# Shaping a minibinder for a STAS/SEC14 domain protein

The target is a STAS/SEC14 domain-containing protein from Burkholderiales. Its site spans two helical stretches, a strand and nearby loops, mixing hydrophobic side chains with several arginines.

Target sequence: MNEQVWVECVGDLIVARMRGTVSAQVLQDCQERVVTLARDSGRERVLYDALEMDPPSVDLTFEQRKLDAALGGLRLRRAIVVPNSRLAYLARLAFGEGEYRVFYSDMVAAVKWLSGSLPGV

Starting binder, 93 residues: QEITIERNFKNVKYGSSGLRIKKVTITLIRYSSSTGEATIQVKFYDSNGKDKTLTSKSKLTDEAPIDNFEEEAEEFLEFLEELEEEAERRRRQ

The two are predicted to dock like this:
Amino acid sequence: MNEQVWVECVGDLIVARMRGTVSAQVLQDCQERVVTLARDSGRERVLYDALEMDPPSVDLTFEQRKLDAALGGLRLRRAIVVPNSRLAYLARLAFGEGEYRVFYSDMVAAVKWLSGSLPGV
Amino acid sequence: QEITIERNFKNVKYGSSGLRIKKVTITLIRYSSSTGEATIQVKFYDSNGKDKTLTSKSKLTDEAPIDNFEEEAEEFLEFLEELEEEAERRRRQ
């Protein structure tokens, strides 16, 4: 159980967990798995669990931002669960704009928000 | 309610692009006692005449007042300062 990234379907969510020190390569692998599951299953809701992730370098926000921009026509609602404010702001830089929300250690709130009605539509 | 926090940097690199962060500006807007929005702007050192600014927007979903949002933004900016100090320490070797 030493892998840094797990991606799986849980209910109607895609759950991506990140642990330890995450490289740009691991982020790319994670994103490819999320995109594959979204396309194959039709799921549109992603939970990124970063609770056990070491604080990434600022370099990683750039890489994740490029990966997120490459989603093309996929519209994903993303919740990012983080342990602290440093990771929260790095996540905000990484995901930029669009339908995402950052949660501080509150997995229950994140799942609830992902499962709720879309407030903007 | 709107609060703007900004900080200048010299030596914080942004990814493998070679860009260096010049200034980070965080604008915090409170909509209610428990909701708000952060706009984060990152300006880079790039003298080639092209405007290099990265903008992110995030909804802040917390039951905390906007003062907690400000403290969190300050902690992030301090983190960036720590990265800058560490990079300078390594360069001196």
């Amino acid at each position: 159980m030493n892998e840094q990234v797990w991606v799986e379907c849980v209910g109607d969510l895609i759950v991506a967990r990140m642990r330890g020190t995450v490289s740009a390569q691991v982020l790319q692998d994670c994103q490819e798995r999320v995109v594959t599951l979204a396309r194959d299953s039709g799921r549109e809701r992603v939970l990124y669990d970063a609770l056990e992730m070491d604080p990434p370098s600022v370099d990683l926000t750039f890489e994740q931002r490029k990966l997120d921009a490459a989603l093309g026509g996929l519209r994903l609602r993303r919740a990012i669960v983080v342990p602290n404010s440093r990771l929260a702001y790095l996540a905000r830089l990484a995901f930029g704009e669009g339908e995402y929300r950052v949660f501080y250690s509150d997995m229950v709130a994140a799942v609830k928000w992902l499962s709720g009605s879309l407030p903007g539509v | 309610q709107e609060i703007t926090i900004e900080r200048n940097f010299k030596n914080v690199k942004y990814g493998s692009s070679g860009l260096r962060i010049k200034k980070v500006t965080i604008t915090l807007i409170r909509y209610s006692s428990s909701t708000g929005e952060a706009t984060i702007q990152v300006k880079f050192y790039d003298s080639n005449g092209k405007d290099k600014t990265l903008t992110s927007k995030s909804k802040l979903t917390d039951e905390a007042p906007i003062d907690n949002f400000e403290e969190e933004a300050e902690e992030f900016l301090e983190f960036l300062e720590e990265l800058e100090e560490e990079a300078e320490r390594r360069r001196r070797q």

All structures and binding effects here come from computer prediction, not laboratory measurement. Each candidate carries a few swaps in the binder and is compared with the template, the best design so far.

## The binder's strands, helix and first loop

Q: What happens with Y14->R, L54->E and F79->Q?

A: The candidate is predicted to bind far worse and has no reliable placement. In the template, Y14 rests on target V58 and F62, L54 on target R65, and F79 on target R86. Making all three polar or charged probably sacrifices nonpolar contact.

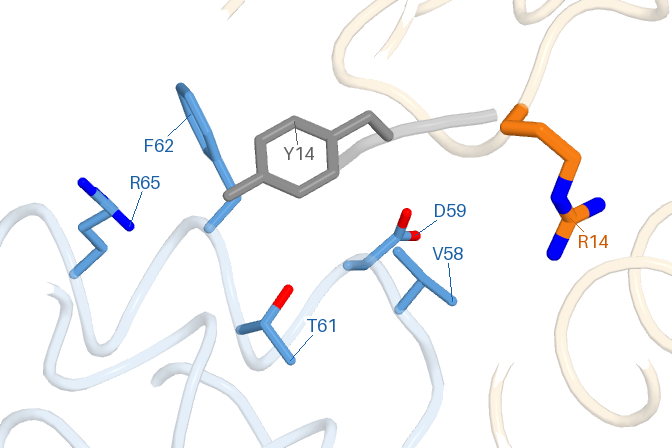
Y14->R overlaid on the template's pose near target V58, F62 and R65, with the old side chain gray, the new orange and target residues blue. Here and below, any dashes link polar atoms that lie close in one sampled model; the text goes by what most predictions agree on, which may be fewer bonds.

Q: How do L54->W and K57->Q fare in strand 4?

A: They come out far behind in the prediction, leaving the pose uncertain. The template's K57 hydrogen-bonds through its backbone to target G96 and Y100, which glutamine could also do. Crowding by tryptophan beside target R65 is therefore a plausible, untested cause.

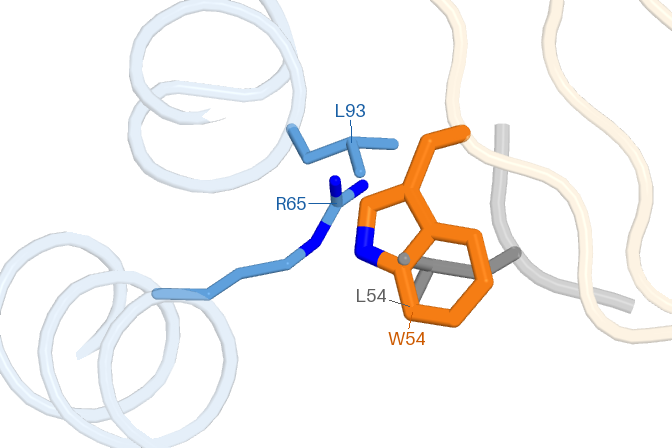
L54->W overlaid on the template's pose near target R65 and L93.

Q: What about T55->M, E72->M and F79->Q?

A: Predicted binding is far worse, with no dependable pose. The template's T55 bonds to target R65 through its backbone. Methionine could preserve that, but hardly replaces E72's hydrogen bond to target Y104, while glutamine removes the ring against target R86.

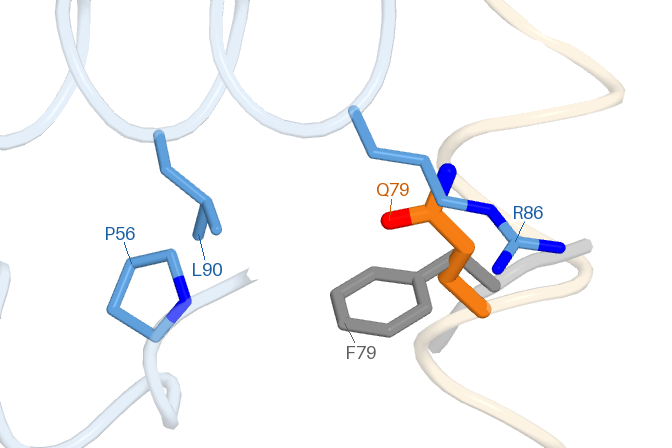
F79->Q overlaid on the template's pose near target P56, R86 and L90.

Q: What do I26->F and E72->W do?

A: This candidate falls far behind in the prediction, and its placement is unresolved. The template's I26 touches target Y89, and E72 lies against target S85 and Y104. Large rings may not fit these spaces.

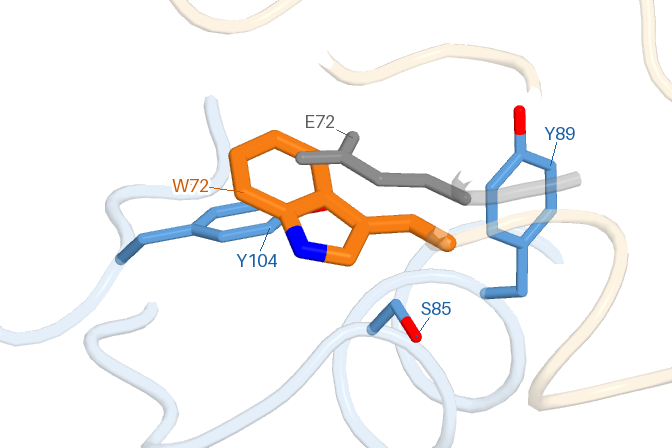
E72->W overlaid on the template's pose near target S85, Y89 and Y104.

Q: And Y14->F, F76->M and E82->R?

A: The trio is predicted to bind far worse and finds no clear pose. Y14 loses only its hydroxyl, but F76 gives up a ring covering target Y89, L90 and L93. E82's salt bridge partner, target R86, could also repel the new arginine.

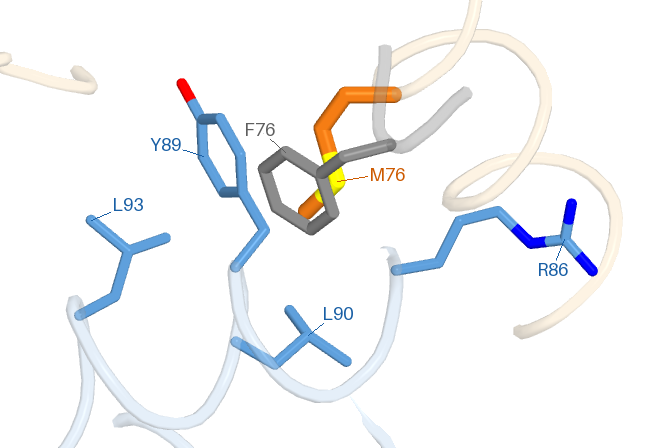
F76->M near target R86, Y89, L90 and L93.

Q: What comes of G15->E, S17->V and L54->E?

A: They come out far behind in the prediction, with an uncertain pose, so the starting design remains the template. G15 grazes target D59, which could repel glutamate, while S17 has no steady partner. Glutamate at 54 might pair with target R65, but removes leucine's nonpolar bulk.

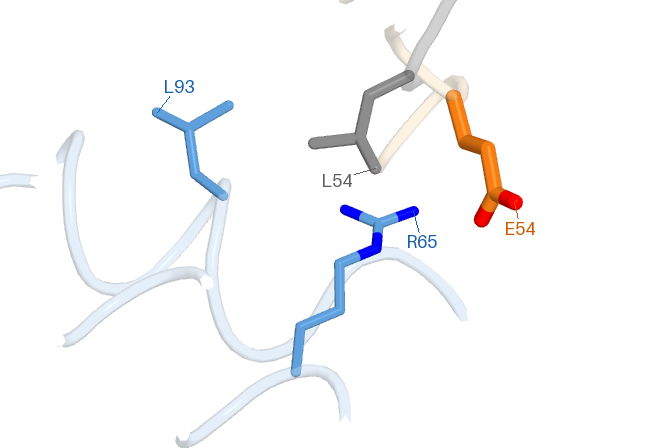
L54->E overlaid on the template's pose near target R65 and L93.

## The binder's sheet and adjoining helix

Q: What is the effect of F44->Y and S56->A?

A: The candidate is predicted to bind far better and becomes the template. In strand 3, Y44 meets target F62, whereas F44 had no steady contact. In strand 4, S56 hydrogen-bonded to target R65 and the backbone of R92 and L93. Alanine gives up those bonds and nestles against target L93 and G96, while binder A73 loses contact with target Y89. Closer nonpolar packing may outweigh the losses, though neither swap is tested alone.

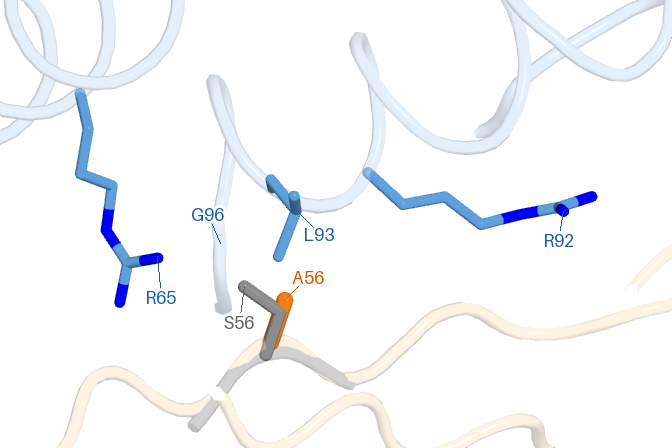
S56->A near target R65, R92, L93 and G96.

Q: What follows from A38->L, K59->R and F79->Y?

A: The set comes out ahead in the prediction and joins the template. L38 reaches target Y89 and R92, where alanine had no steady contact. R59 lies against target R101, which lysine only brushed, despite their like charges. Y79 keeps a ring against target R86. Added packing may compensate for two losses: binder E75's hydrogen bond to target S85 and binder E82's salt bridge to target R86.

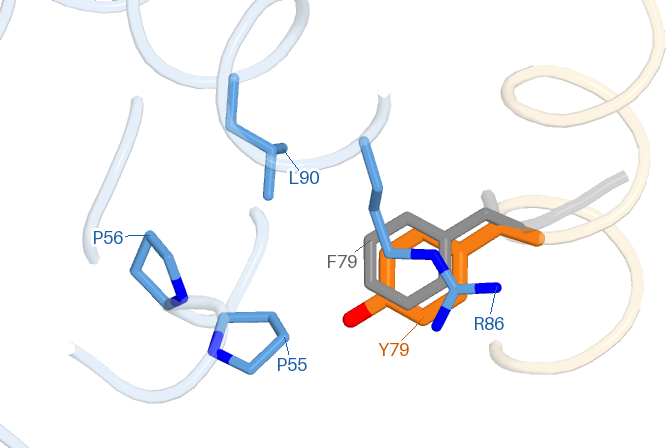
F79->Y near target P55, P56, R86 and L90.

Q: How does the template take Y14->F, A73->L and F76->W?

A: It is predicted to bind far worse, without a trustworthy pose. In the template, Y14 touches target V58, A73 skims Y89, and F76 covers Y89, L90 and L93. Enlarging two neighbouring helix residues may overfill that patch.

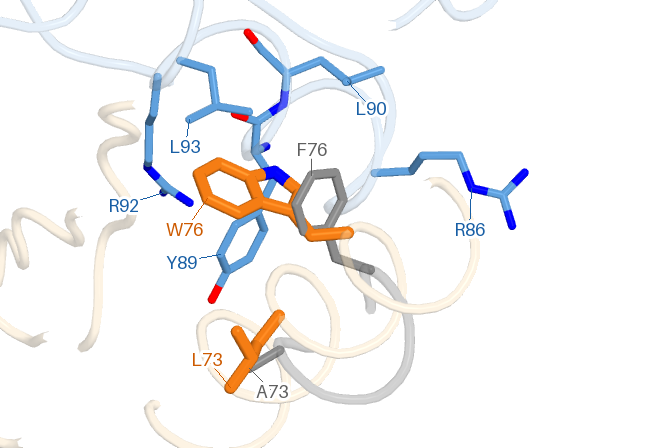
F76->W and A73->L overlaid on the template's pose near target Y89, L90 and L93.

Q: What happens with K57->E, T61->I and Y79->L?

A: The prediction puts this candidate far behind and cannot place it reliably. The template's K57 binds the target through its backbone, T61 touches target R101, and Y79 touches target R86. Leucine may be a poor substitute for a flat ring beside arginine, but the other swaps could also matter.

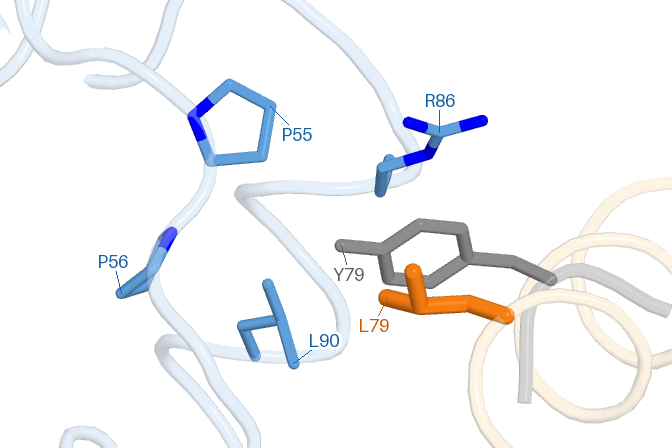
Y79->L near target P55, P56, R86 and L90.

## Around the target's arginines and aromatic rings

Q: What do Y14->L and S58->E change?

A: Predicted binding is about the same, and the template stays. E58 turns serine's hydrogen bond with target R92 into a salt bridge, keeps contact with target Y100, reaches R101 and V102, and hydrogen-bonds to V102's backbone. L14 leaves target V58 and only grazes D59. Gain and loss may cancel, or both may matter little.

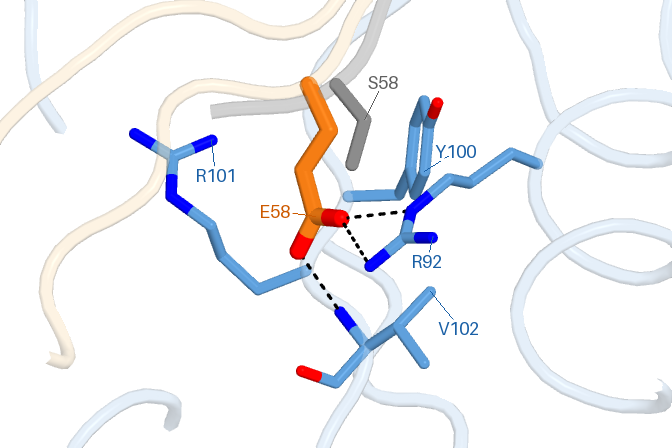
S58->E near target R92, Y100, R101 and V102.

Q: What about K57->E, F76->L and Y79->L?

A: The candidate is predicted to bind far worse. E57 keeps the backbone bonds to target G96 and Y100. However, L76 retains only target Y89, losing L90 and L93, and L79 shifts from target R86 to L90. Binder I26, I40 and V42 also lose hydrophobic contacts. New interactions, including binder E63's salt bridge to target R101, apparently cannot offset the thinner packing.

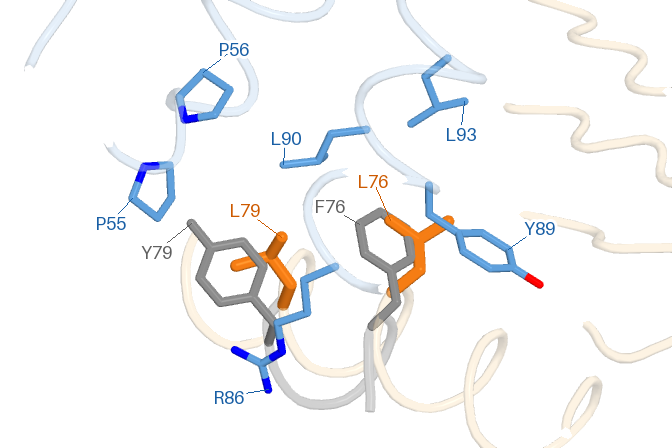
F76->L and Y79->L near target R86, Y89, L90 and L93.

Q: How do S17->D, Y44->F and Y79->E fare?

A: They come out far behind in the prediction, with no settled pose. The template's S17 now hydrogen-bonds to target D59, which could repel aspartate. Y44, against target F62, loses its hydroxyl, and the ring against target R86 gives way to a charge. The separate effects are unknown.

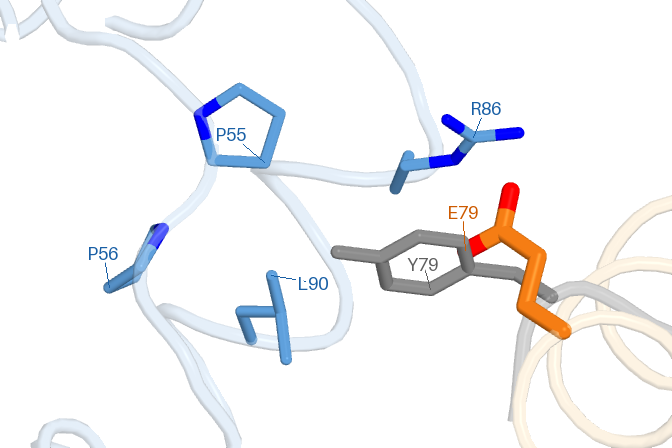
Y79->E overlaid on the template's pose near target P56, R86 and L90.

Q: What results from Y44->F, L60->E and P65->N?

A: Predicted binding is far worse. F44 keeps target F62 and adds V58, and E60 forms a salt bridge with target R92, which leucine only brushed. N65 loses proline's faint contact with target R92 and Y104. Binder K52, L54 and A56 gain contacts, but binder L38 leaves target Y89 and R92, and binder I40 leaves R92. That lost packing may outweigh the gains.

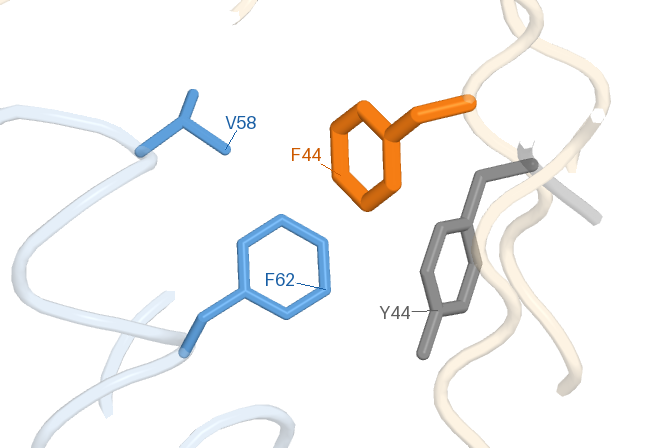
Y44->F near target V58 and F62.

Q: What do E75->K and L83->P do in the helix?

A: The pair lands far behind in the prediction, its pose uncertain. E75 only skims target S85 and R86, and L83 target V58, so lost contacts explain little. Lysine may repel target R86, and proline may disrupt the binder's helix.

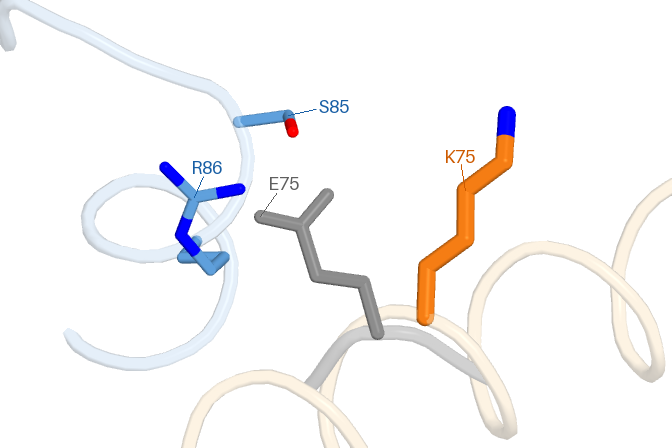
E75->K near target S85 and R86.

Q: And Y44->W, F76->L and L80->A?

A: This candidate is predicted to bind far worse and lacks a reliable placement. Tryptophan may crowd target F62, while leucine removes the ring over target Y89, L90 and L93. L80 only grazes target V58, but shrinking it could loosen the binder itself.

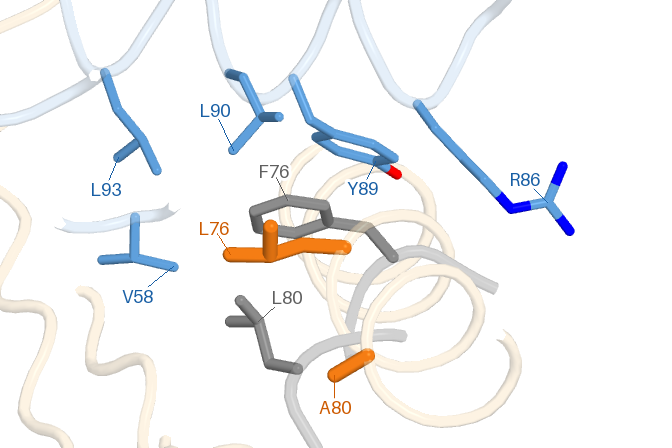
F76->L and L80->A near target V58, Y89, L90 and L93.

## The interface as a whole

The best design carries A38->L, F44->Y, S56->A, K59->R and F79->Y. It is predicted to bind far better than the start, with a confidently modelled interface.

Its sequence: QEITIERNFKNVKYGSSGLRIKKVTITLIRYSSSTGELTIQVKYYDSNGKDKTLTAKSRLTDEAPIDNFEEEAEEFLEYLEELEEEAERRRRQ

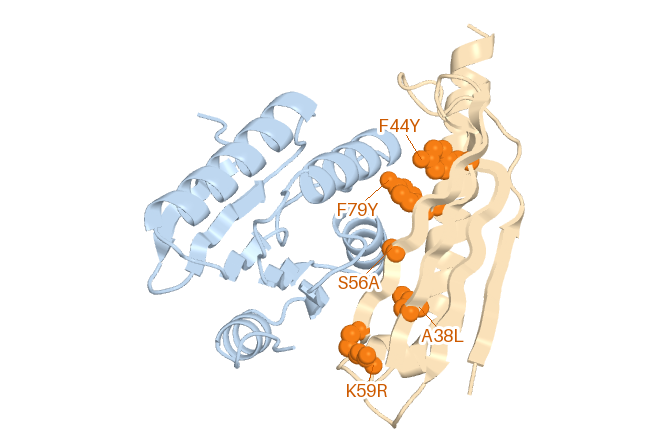
The final complex, with the target pale blue, the binder pale orange and side chains that differ from the start as orange spheres.

Because swaps come in groups, single-position preferences are inferences. The predictions favor hydrophobic cover for target Y89, L90 and L93, supplied by binder I26, L38, I40, V42, a small A56 and F76. Every candidate replacing F76 falls behind.

They also favor tyrosine at binder 44 against target F62, leucine at 54 beside target R65, and an aromatic ring at 79 against target R86. Polar anchors come from the backbone of binder 55 and 57, S17 at target D59, and E72 at target Y104. Serine or glutamate at binder 58 appears to suit target R92.

The predictions argue against tryptophan in occupied spaces, acids beside target D59, proline within the binder's helix, and salt bridges gained at the expense of hydrophobic packing.